# A minibinder against Protein yippee-like

The target is Protein yippee-like from Bilateria, possibly a single domain of it, and the starting design is a 75-residue helical minibinder. All structures here are computed, and every statement about binding is a prediction from a modeled interface, not a measurement.

Target sequence: MGRLFLEHLGGTRLFSCTNCDVFLTNRSELVSTRFTGATGRAFLFNKVVNLDFGEVQDRIMLTGRHMVRDVSCKKCKVKLGWMYEFATDESQRYKEGRVILERALITESEGFPENVVKNQETDTSPAVSSH

Starting design: EYHFSPRNQRIINQLVEELRAQLENNPHVDIDDLEKYIANQLRKRGVTDPKEIKKMVKVLAEAFLKMHAAYYAAQ

Structure prediction before any mutation:
């Protein structure tokens, strides 16, 4: 339950976790909307913040061997998608370092003014520790 | 609906089952990559007419996406 360090990338078109509303990314980081995932559509993003990463998984996919990690919301721990760590096939390397988020698990909203980047404690880390 | 020769219908049926076996390891799929994969599988089986490949890819990709949605809804 300790202090939670959260980041923000700024921007005017934001994506946040649908479950707990923590900021994740913005539309300028969107690379592709042409994915399907476990809950329906999925989006590939160049950079996403406020995630926890799972262990590396070695998977043999339709498109070749990949190493991936599950990604979860740092605040509420809901699984949101995964991160591509490595791809053996050259045509798939564009995904390396990028994150898939399930469209049904994120919410798009209007953003705040640009250049607003701050680290904030969340509702899951009350100001008074009472364990 | 599309109409396929008996040979191409057998290829479709075979690929549907092969794609079904891929569902568990492919929770996230780039639709463009899926279509390229299917087109390559059709060429390996001797389907060479680009118009026929396009129709078969559409049918097979749609079948995969339906199976994919059902598989993960049951998880």
């Amino acid at each position: 339950m300790g202090r939670l360090f959260l980041e923000h990338l700024g921007g005017t078109r934001l994506f946040s976790c649908t479950n707990c509303d923590v900021f994740l990314t913005n539309r300028s980081e969107l690379v592709s909307t042409r994915f399907t995932g476990a809950t329906g559509r999925a989006f590939l993003f160049n950079k996403v913040v406020n995630l926890d990463f799972g262990e590396v998984q070695d998977r043999i996919m339709l498109t070749g061997r990949h190493m991936v990690r599950d990604v979860s919301c740092k605040k509420c721990k809901v699984k949101l998608g995964w991160m591509y760590e490595f791809a053996t096939d050259e045509s798939q390397r564009y995904k390396e370092g990028r994150v898939i988020l399930e469209r049904a698990l994120i919410t798009e909203s209007e953003g705040f003014p640009e250049n607003v980047v701050k680290n904030q404690e969340t509702d899951t880390s009350p100001a008074v520790s009472s364990h | 609906e599309y109409h396929f020769s008996p040979r191409n219908q057998r290829i479709i049926n075979q690929l549907v089952e092969e794609l079904r076996a891929q569902l568990e390891n492919n929770p996230h799929v780039d639709i463009d990559d899926l279509e390229k994969y299917i087109a390559n599988q059709l060429r390996k089986r001797g389907v060479t007419d680009p118009k026929e490949i396009k129709k078969m890819v559409k049918v097979l990709a749609e079948a995969f996406l339906k199976m994919h949605a059902a598989y993960y809804a049951a998880q």

The binder's loop from Asn26 to Asp30 and the start of helix 2 run along a target loop, Arg34 to Ala38, pairing with it through backbone hydrogen bonds. Binder Gln22, Tyr37 and Phe64, each from a different helix, gather around target Leu62. Each candidate is made from the best design so far and compared with it.

## The binder loop and its flanking helices

The first candidate is H28I. The binder's loop residue His28 lies against target Gly37, Gly81, Trp82 and Ile100 and hydrogen-bonds to Glu102. Predicted affinity is higher, and the mutation is kept. Ile28 rests on target Trp82 and Ile100, while the Glu102 bond and binder Pro27's backbone bond to target Ala38 disappear. A nonpolar side chain probably suits this hydrophobic patch well enough to outweigh those losses.

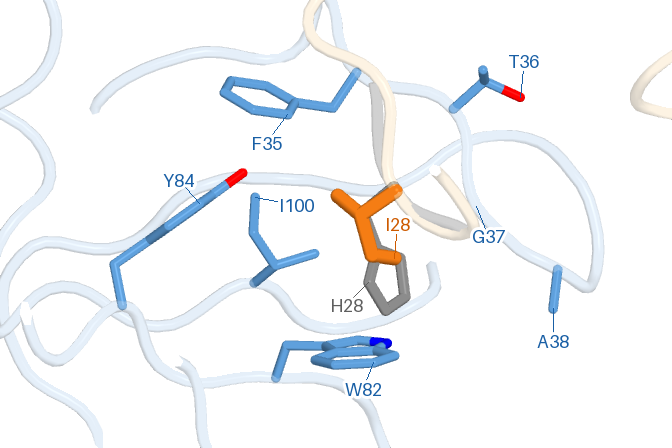
H28I near target Trp82, Tyr84 and Ile100, with the old side chain gray, the new one orange and target residues blue. Here and below, any dashes link polar atoms that lie close in one sampled model; the description keeps to bonds found in a majority of the models.

Y72L changes a helix 3 tyrosine that sits on target Ala38. Predicted affinity is much lower. Leu72 only grazes target Gly37 and Ala38, suggesting that it lacks the ring's reach and broad face.

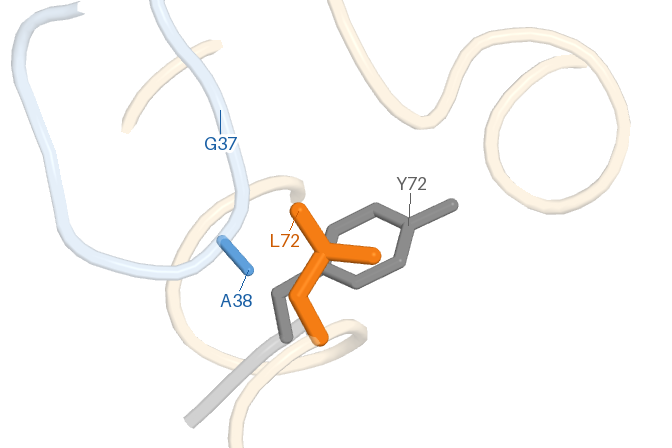
Y72L beside target Gly37 and Ala38.

Next come D30W and D33T together. Binder Asp30 contacts target Phe35 and hydrogen-bonds to Tyr94, binder Asp33 contacts target Thr63 and hydrogen-bonds to Gln92, and both form salt bridges with target Lys95. Predicted affinity falls sharply, and no reliable binding pose emerges. Lost charge pairing or the bulk of tryptophan could be responsible, but the mutations cannot be separated.

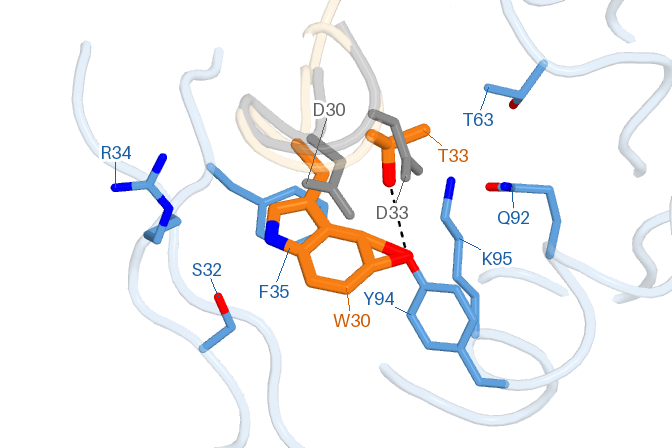
D30W and D33T near target Phe35, Gln92, Tyr94 and Lys95.

L19M is paired with I31E. Leu19 in helix 1 brushes target Leu62, while Ile31, at the start of helix 2, lies on target Arg34 and Phe35 and shares a backbone bond with Arg34. The pair has higher predicted affinity and carries forward. Glu31 keeps those contacts and adds a hydrogen bond to target Thr36 and a salt bridge to Arg41. Met19 makes no consistent contact, though binder Phe64 now settles on target Leu62. The glutamate's polar partners are a plausible source of the gain, but this candidate does not isolate it.

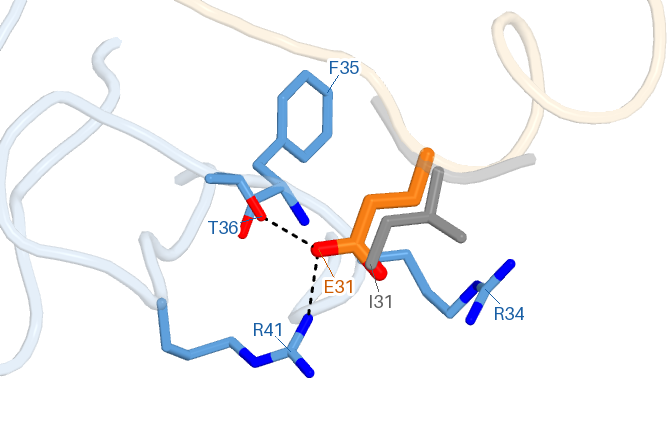
I31E among target Arg34, Phe35, Thr36 and Arg41.

L65M alters the helix 3 leucine resting on target Thr36. The result is a large drop in predicted affinity. Met65 still meets Thr36, and binder His68 loses its contact there, which hardly explains so large an effect.

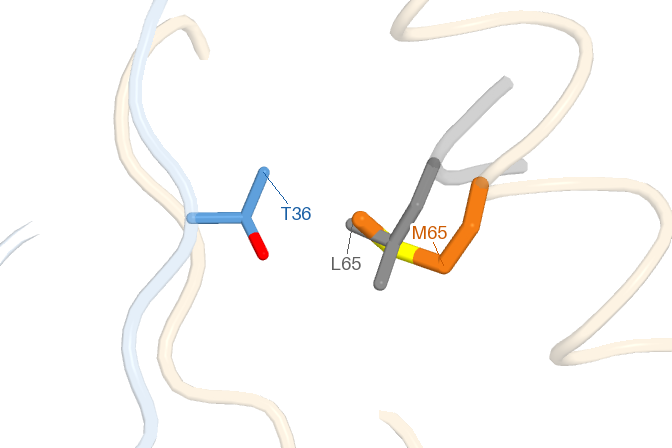
L65M beside target Thr36.

V29N changes a loop valine whose backbone hydrogen-bonds to that of target Thr36. Predicted affinity is far lower, with no dependable pose. Asparagine can make the same backbone bond in principle, so valine's shape may be what holds the loop in position.

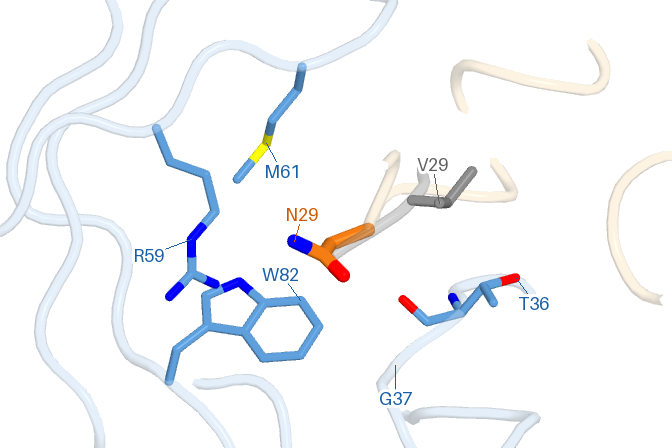
V29N near target Thr36, Gly37, Met61 and Trp82.

## Around target Leu62 and Arg34

Q22F and I28V modify binder residues that touch target Leu62 and Trp82, respectively. Predicted affinity is about the same, so neither is adopted. Phe22 covers target Met61 and Leu62, and Val28 meets Trp82 and Ile100, while binder Asn26 stops packing against Leu62. Valine seems able to serve the hydrophobic patch, although opposing effects could be cancelling.

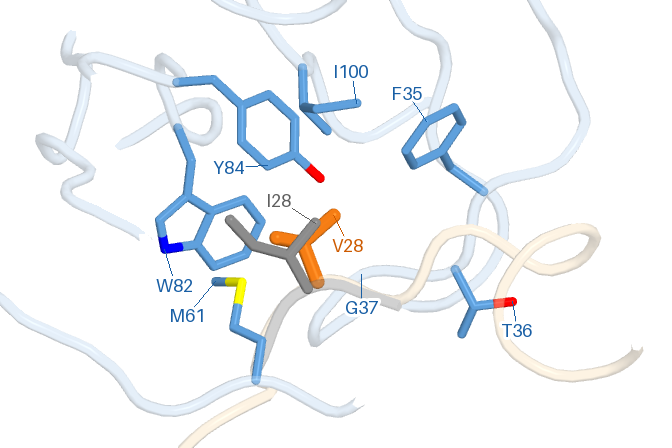
I28V near target Trp82, Tyr84 and Ile100.

E35F replaces a helix 2 glutamate that forms a salt bridge with target Arg34. Predicted affinity goes down. The new ring scarcely reaches Arg34, and binder Asp30 also loses its salt bridge to target Lys95. An acid appears to be the better partner for this arginine.

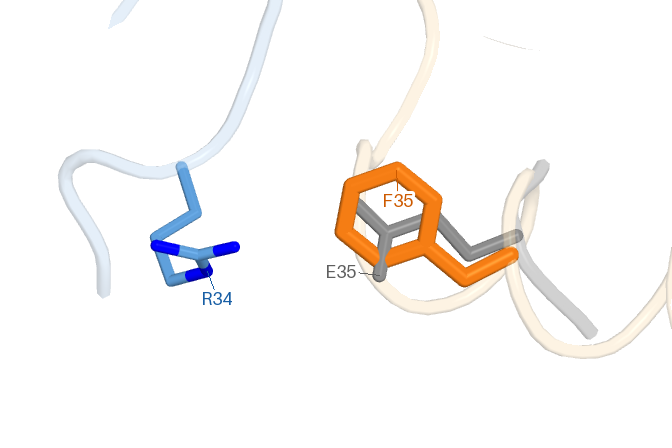
E35F beside target Arg34.

N25Q comes with F64L. Binder Asn25, in helix 1, skims target Arg59, Ile60 and Met61, and Phe64, in helix 3, leans on target Leu62. Predicted affinity is essentially unchanged, and the pair is set aside. Leu64 has no lasting contact, but binder Leu23 reaches target Leu62. Gln25 makes a backbone hydrogen bond with target Arg59, and binder Asn26 trades target Met61 and Leu62 for bonds to Arg59 and Ile60. The gains and losses may simply balance.

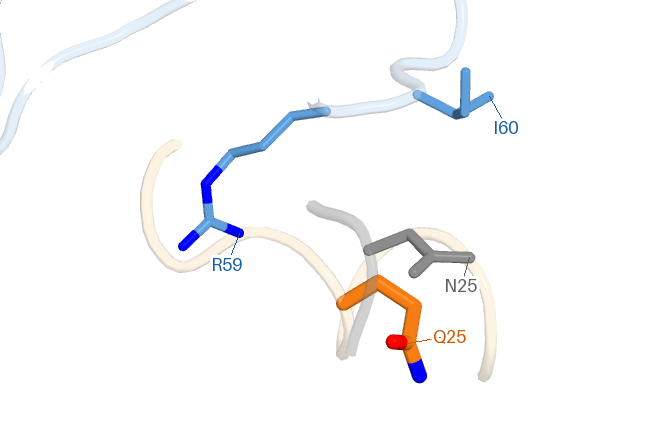
N25Q beside target Arg59 and Ile60.

The next pair is E24K and N26D. Binder Glu24 makes only glancing contact with target Arg59, while Asn26 lies on target Met61 and Leu62 and hydrogen-bonds to the Leu62 backbone. Predicted affinity rises, making this the best design so far. Asp26 preserves the asparagine's contacts, and Lys24 has no steady target partner. Binder Met19 now meets target Leu62, and Ile28 adds target Gly37 and Gly81. The loop may be seated more snugly, though neither mutation can be credited alone.

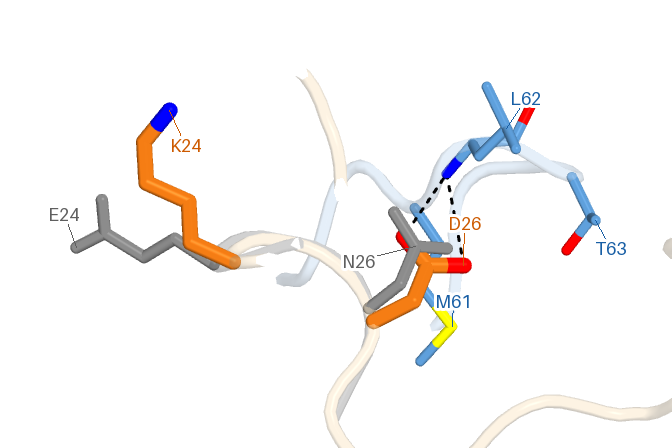
N26D and E24K, with target Met61, Leu62 and Thr63.

## Helix 2 and the loop leading into it

D32E and E35K change helix 2 acids that both form salt bridges with target Arg34. Predicted affinity drops steeply. Glu32 touches Arg34 without the bridge, and Lys35 makes no stable contact. Losing this charge pairing while bringing a positive charge near the arginine is a likely cause.

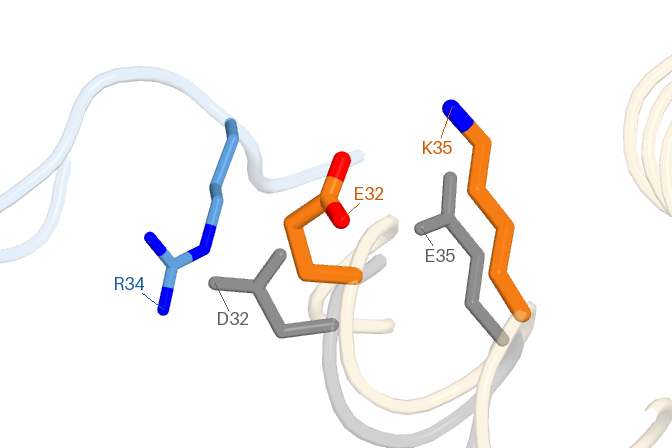
D32E and E35K around target Arg34.

E31V replaces the binder glutamate that lies on target Arg34 and Phe35 and bonds to Thr36 and Arg41. This candidate has lower predicted affinity. Val31 retains only the packing and backbone bond with Arg34, which supports the idea that the glutamate's polar contacts helped when it replaced isoleucine.

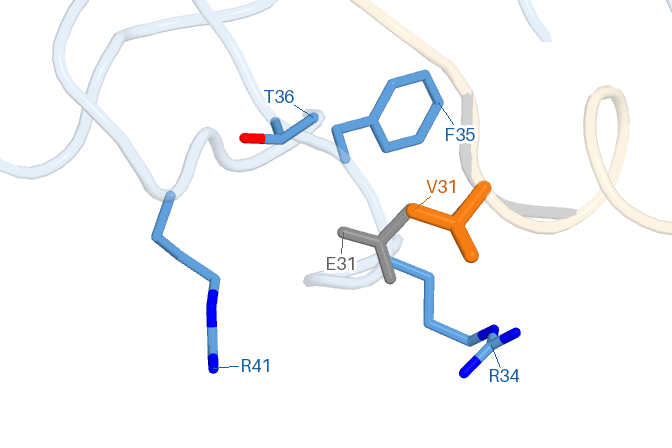
E31V among target Arg34, Phe35, Thr36 and Arg41.

V29I and D30Y alter neighbors in the binder loop. Val29 pairs with the backbone of target Thr36, and Asp30 engages target Phe35, Tyr94 and Lys95. Predicted affinity is much lower, and the binder finds no convincing placement. Both side chains grow and a charge is removed, so crowding or the missing Lys95 salt bridge could explain it.

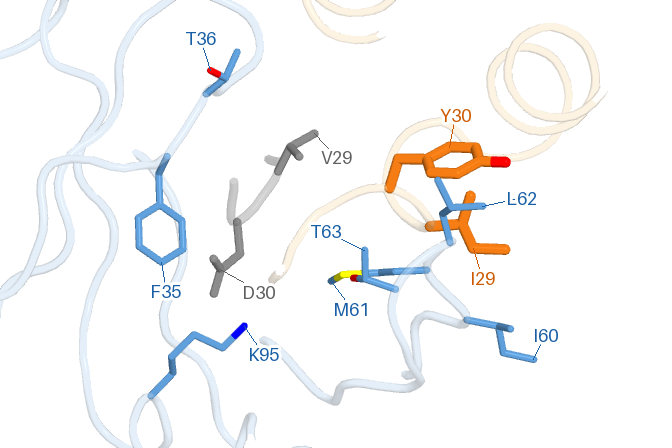
D30Y and V29I laid onto the earlier design's pose, near target Phe35, Thr36 and Lys95.

Y37Q changes the helix 2 tyrosine that lies against target Leu62. A large loss of predicted affinity follows. Gln37 touches target Thr63 instead, and binder Asp26 also stops packing on Leu62. The aromatic ring probably covers the leucine in a way a slender polar side chain cannot.

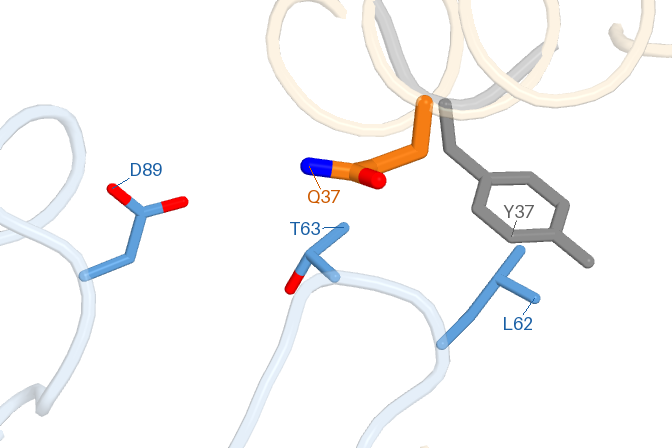
Y37Q near target Leu62, Thr63 and Asp89.

M19L is combined with D30I. Binder Met19 contacts target Leu62, and Asp30 still engages target Phe35, Tyr94 and Lys95. Predicted affinity is far lower, and the pose becomes uncertain. Earlier designs docked with Leu19, so suspicion falls on Ile30, which can neither hydrogen-bond through its side chain nor pair with lysine.

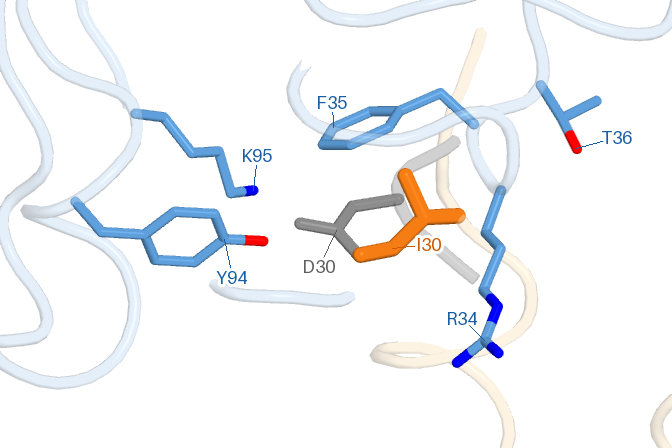
D30I near target Phe35, Tyr94 and Lys95.

E31D shortens the binder acid that bonds to target Thr36 and Arg41 and rests on Arg34 and Phe35. Predicted affinity is lower. Asp31 keeps all the same contacts, so they do not explain the result. Glutamate may offer better geometry or suit the helix better.

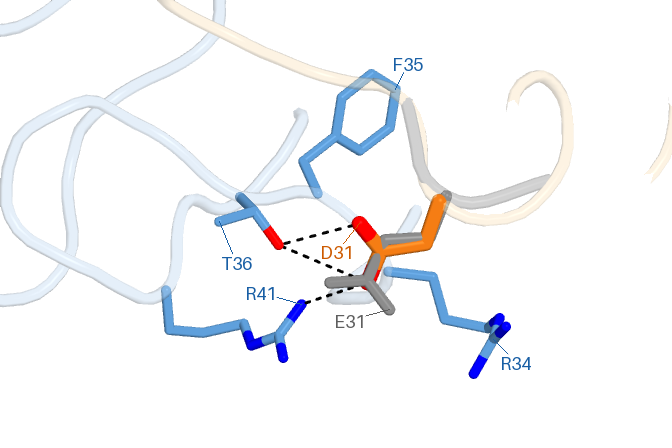
E31D among target Arg34, Phe35, Thr36 and Arg41.

E35K and Y37A change the binder's salt bridge partner for target Arg34 and its ring on target Leu62. Predicted affinity falls a long way, and no trustworthy pose is found. This fits the earlier losses at both positions, though their shares here are unknown.

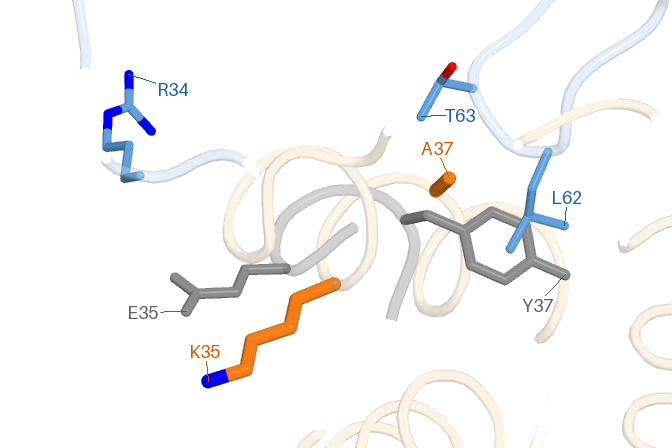
Y37A and E35K near target Arg34, Leu62 and Thr63.

D33Q replaces the helix 2 aspartate that touches target Thr63, hydrogen-bonds to Gln92 and forms a salt bridge with Lys95. Predicted affinity holds about level, and Asp33 stays. Gln33 keeps the Thr63 and Gln92 contacts without the salt bridge, suggesting that this charge is dispensable while binder Asp30 is present.

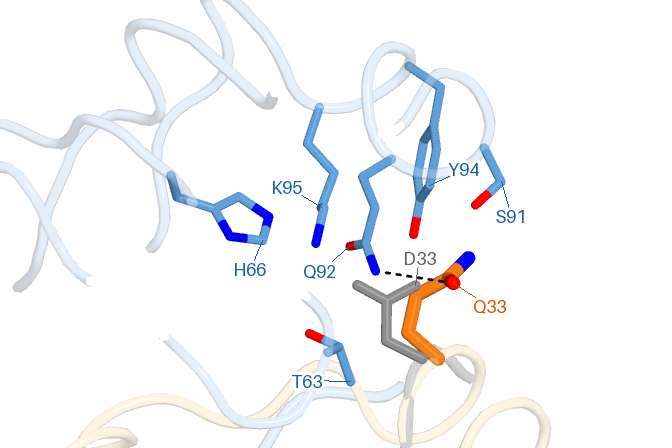
D33Q near target Thr63, Gln92 and Lys95.

## The whole interface

The best design overall carries L19M, E24K, N26D, H28I and I31E. Its predicted affinity is far higher than that of the start, and its interface is modeled with confidence.

Final design: EYHFSPRNQRIINQLVEEMRAQLKNDPIVDEDDLEKYIANQLRKRGVTDPKEIKKMVKVLAEAFLKMHAAYYAAQ

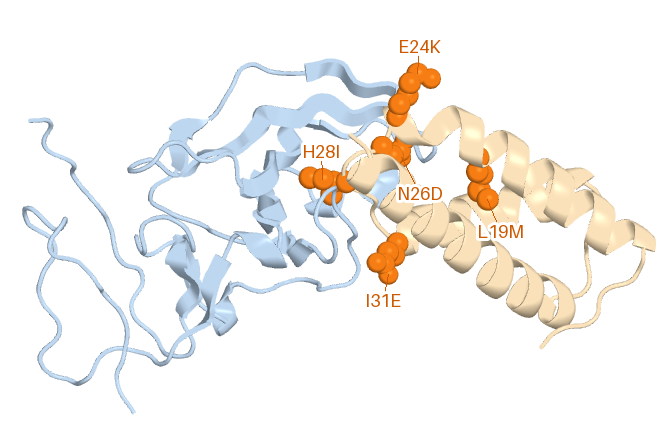
The final complex, with the target pale blue, the binder pale orange and side chains that differ from the start as orange spheres.

The predictions favor a binder whose backbone pairs with the target's Arg34 to Ala38 loop through positions 27, 29 and 31. Position 28 is best served by a branched hydrophobic side chain on target Trp82 and Ile100, and position 29 by valine. Binder Asp26 bonds to the backbone of target Leu62, though its benefit is seen only together with Lys24.

Acids are favored opposite the target's basic residues: binder Asp30 at Lys95, Glu31 at Arg41, and Asp32 and Glu35 at Arg34. The evidence is direct for positions 31 and 35, and comes only from paired mutations for 30 and 32. Position 33 accepts a neutral glutamine. For packing, the predictions favor binder Tyr37 on target Leu62, Tyr72 on Ala38 and Leu65 on Thr36.

They argue against hydrophobic or aromatic replacements for Asp30, a shorter or nonpolar residue at 31, lysine or phenylalanine at 35, and smaller side chains in place of Tyr37 or Tyr72. Even conservative swaps such as L65M and E31D lower predicted affinity, so exact shape appears to matter alongside chemistry.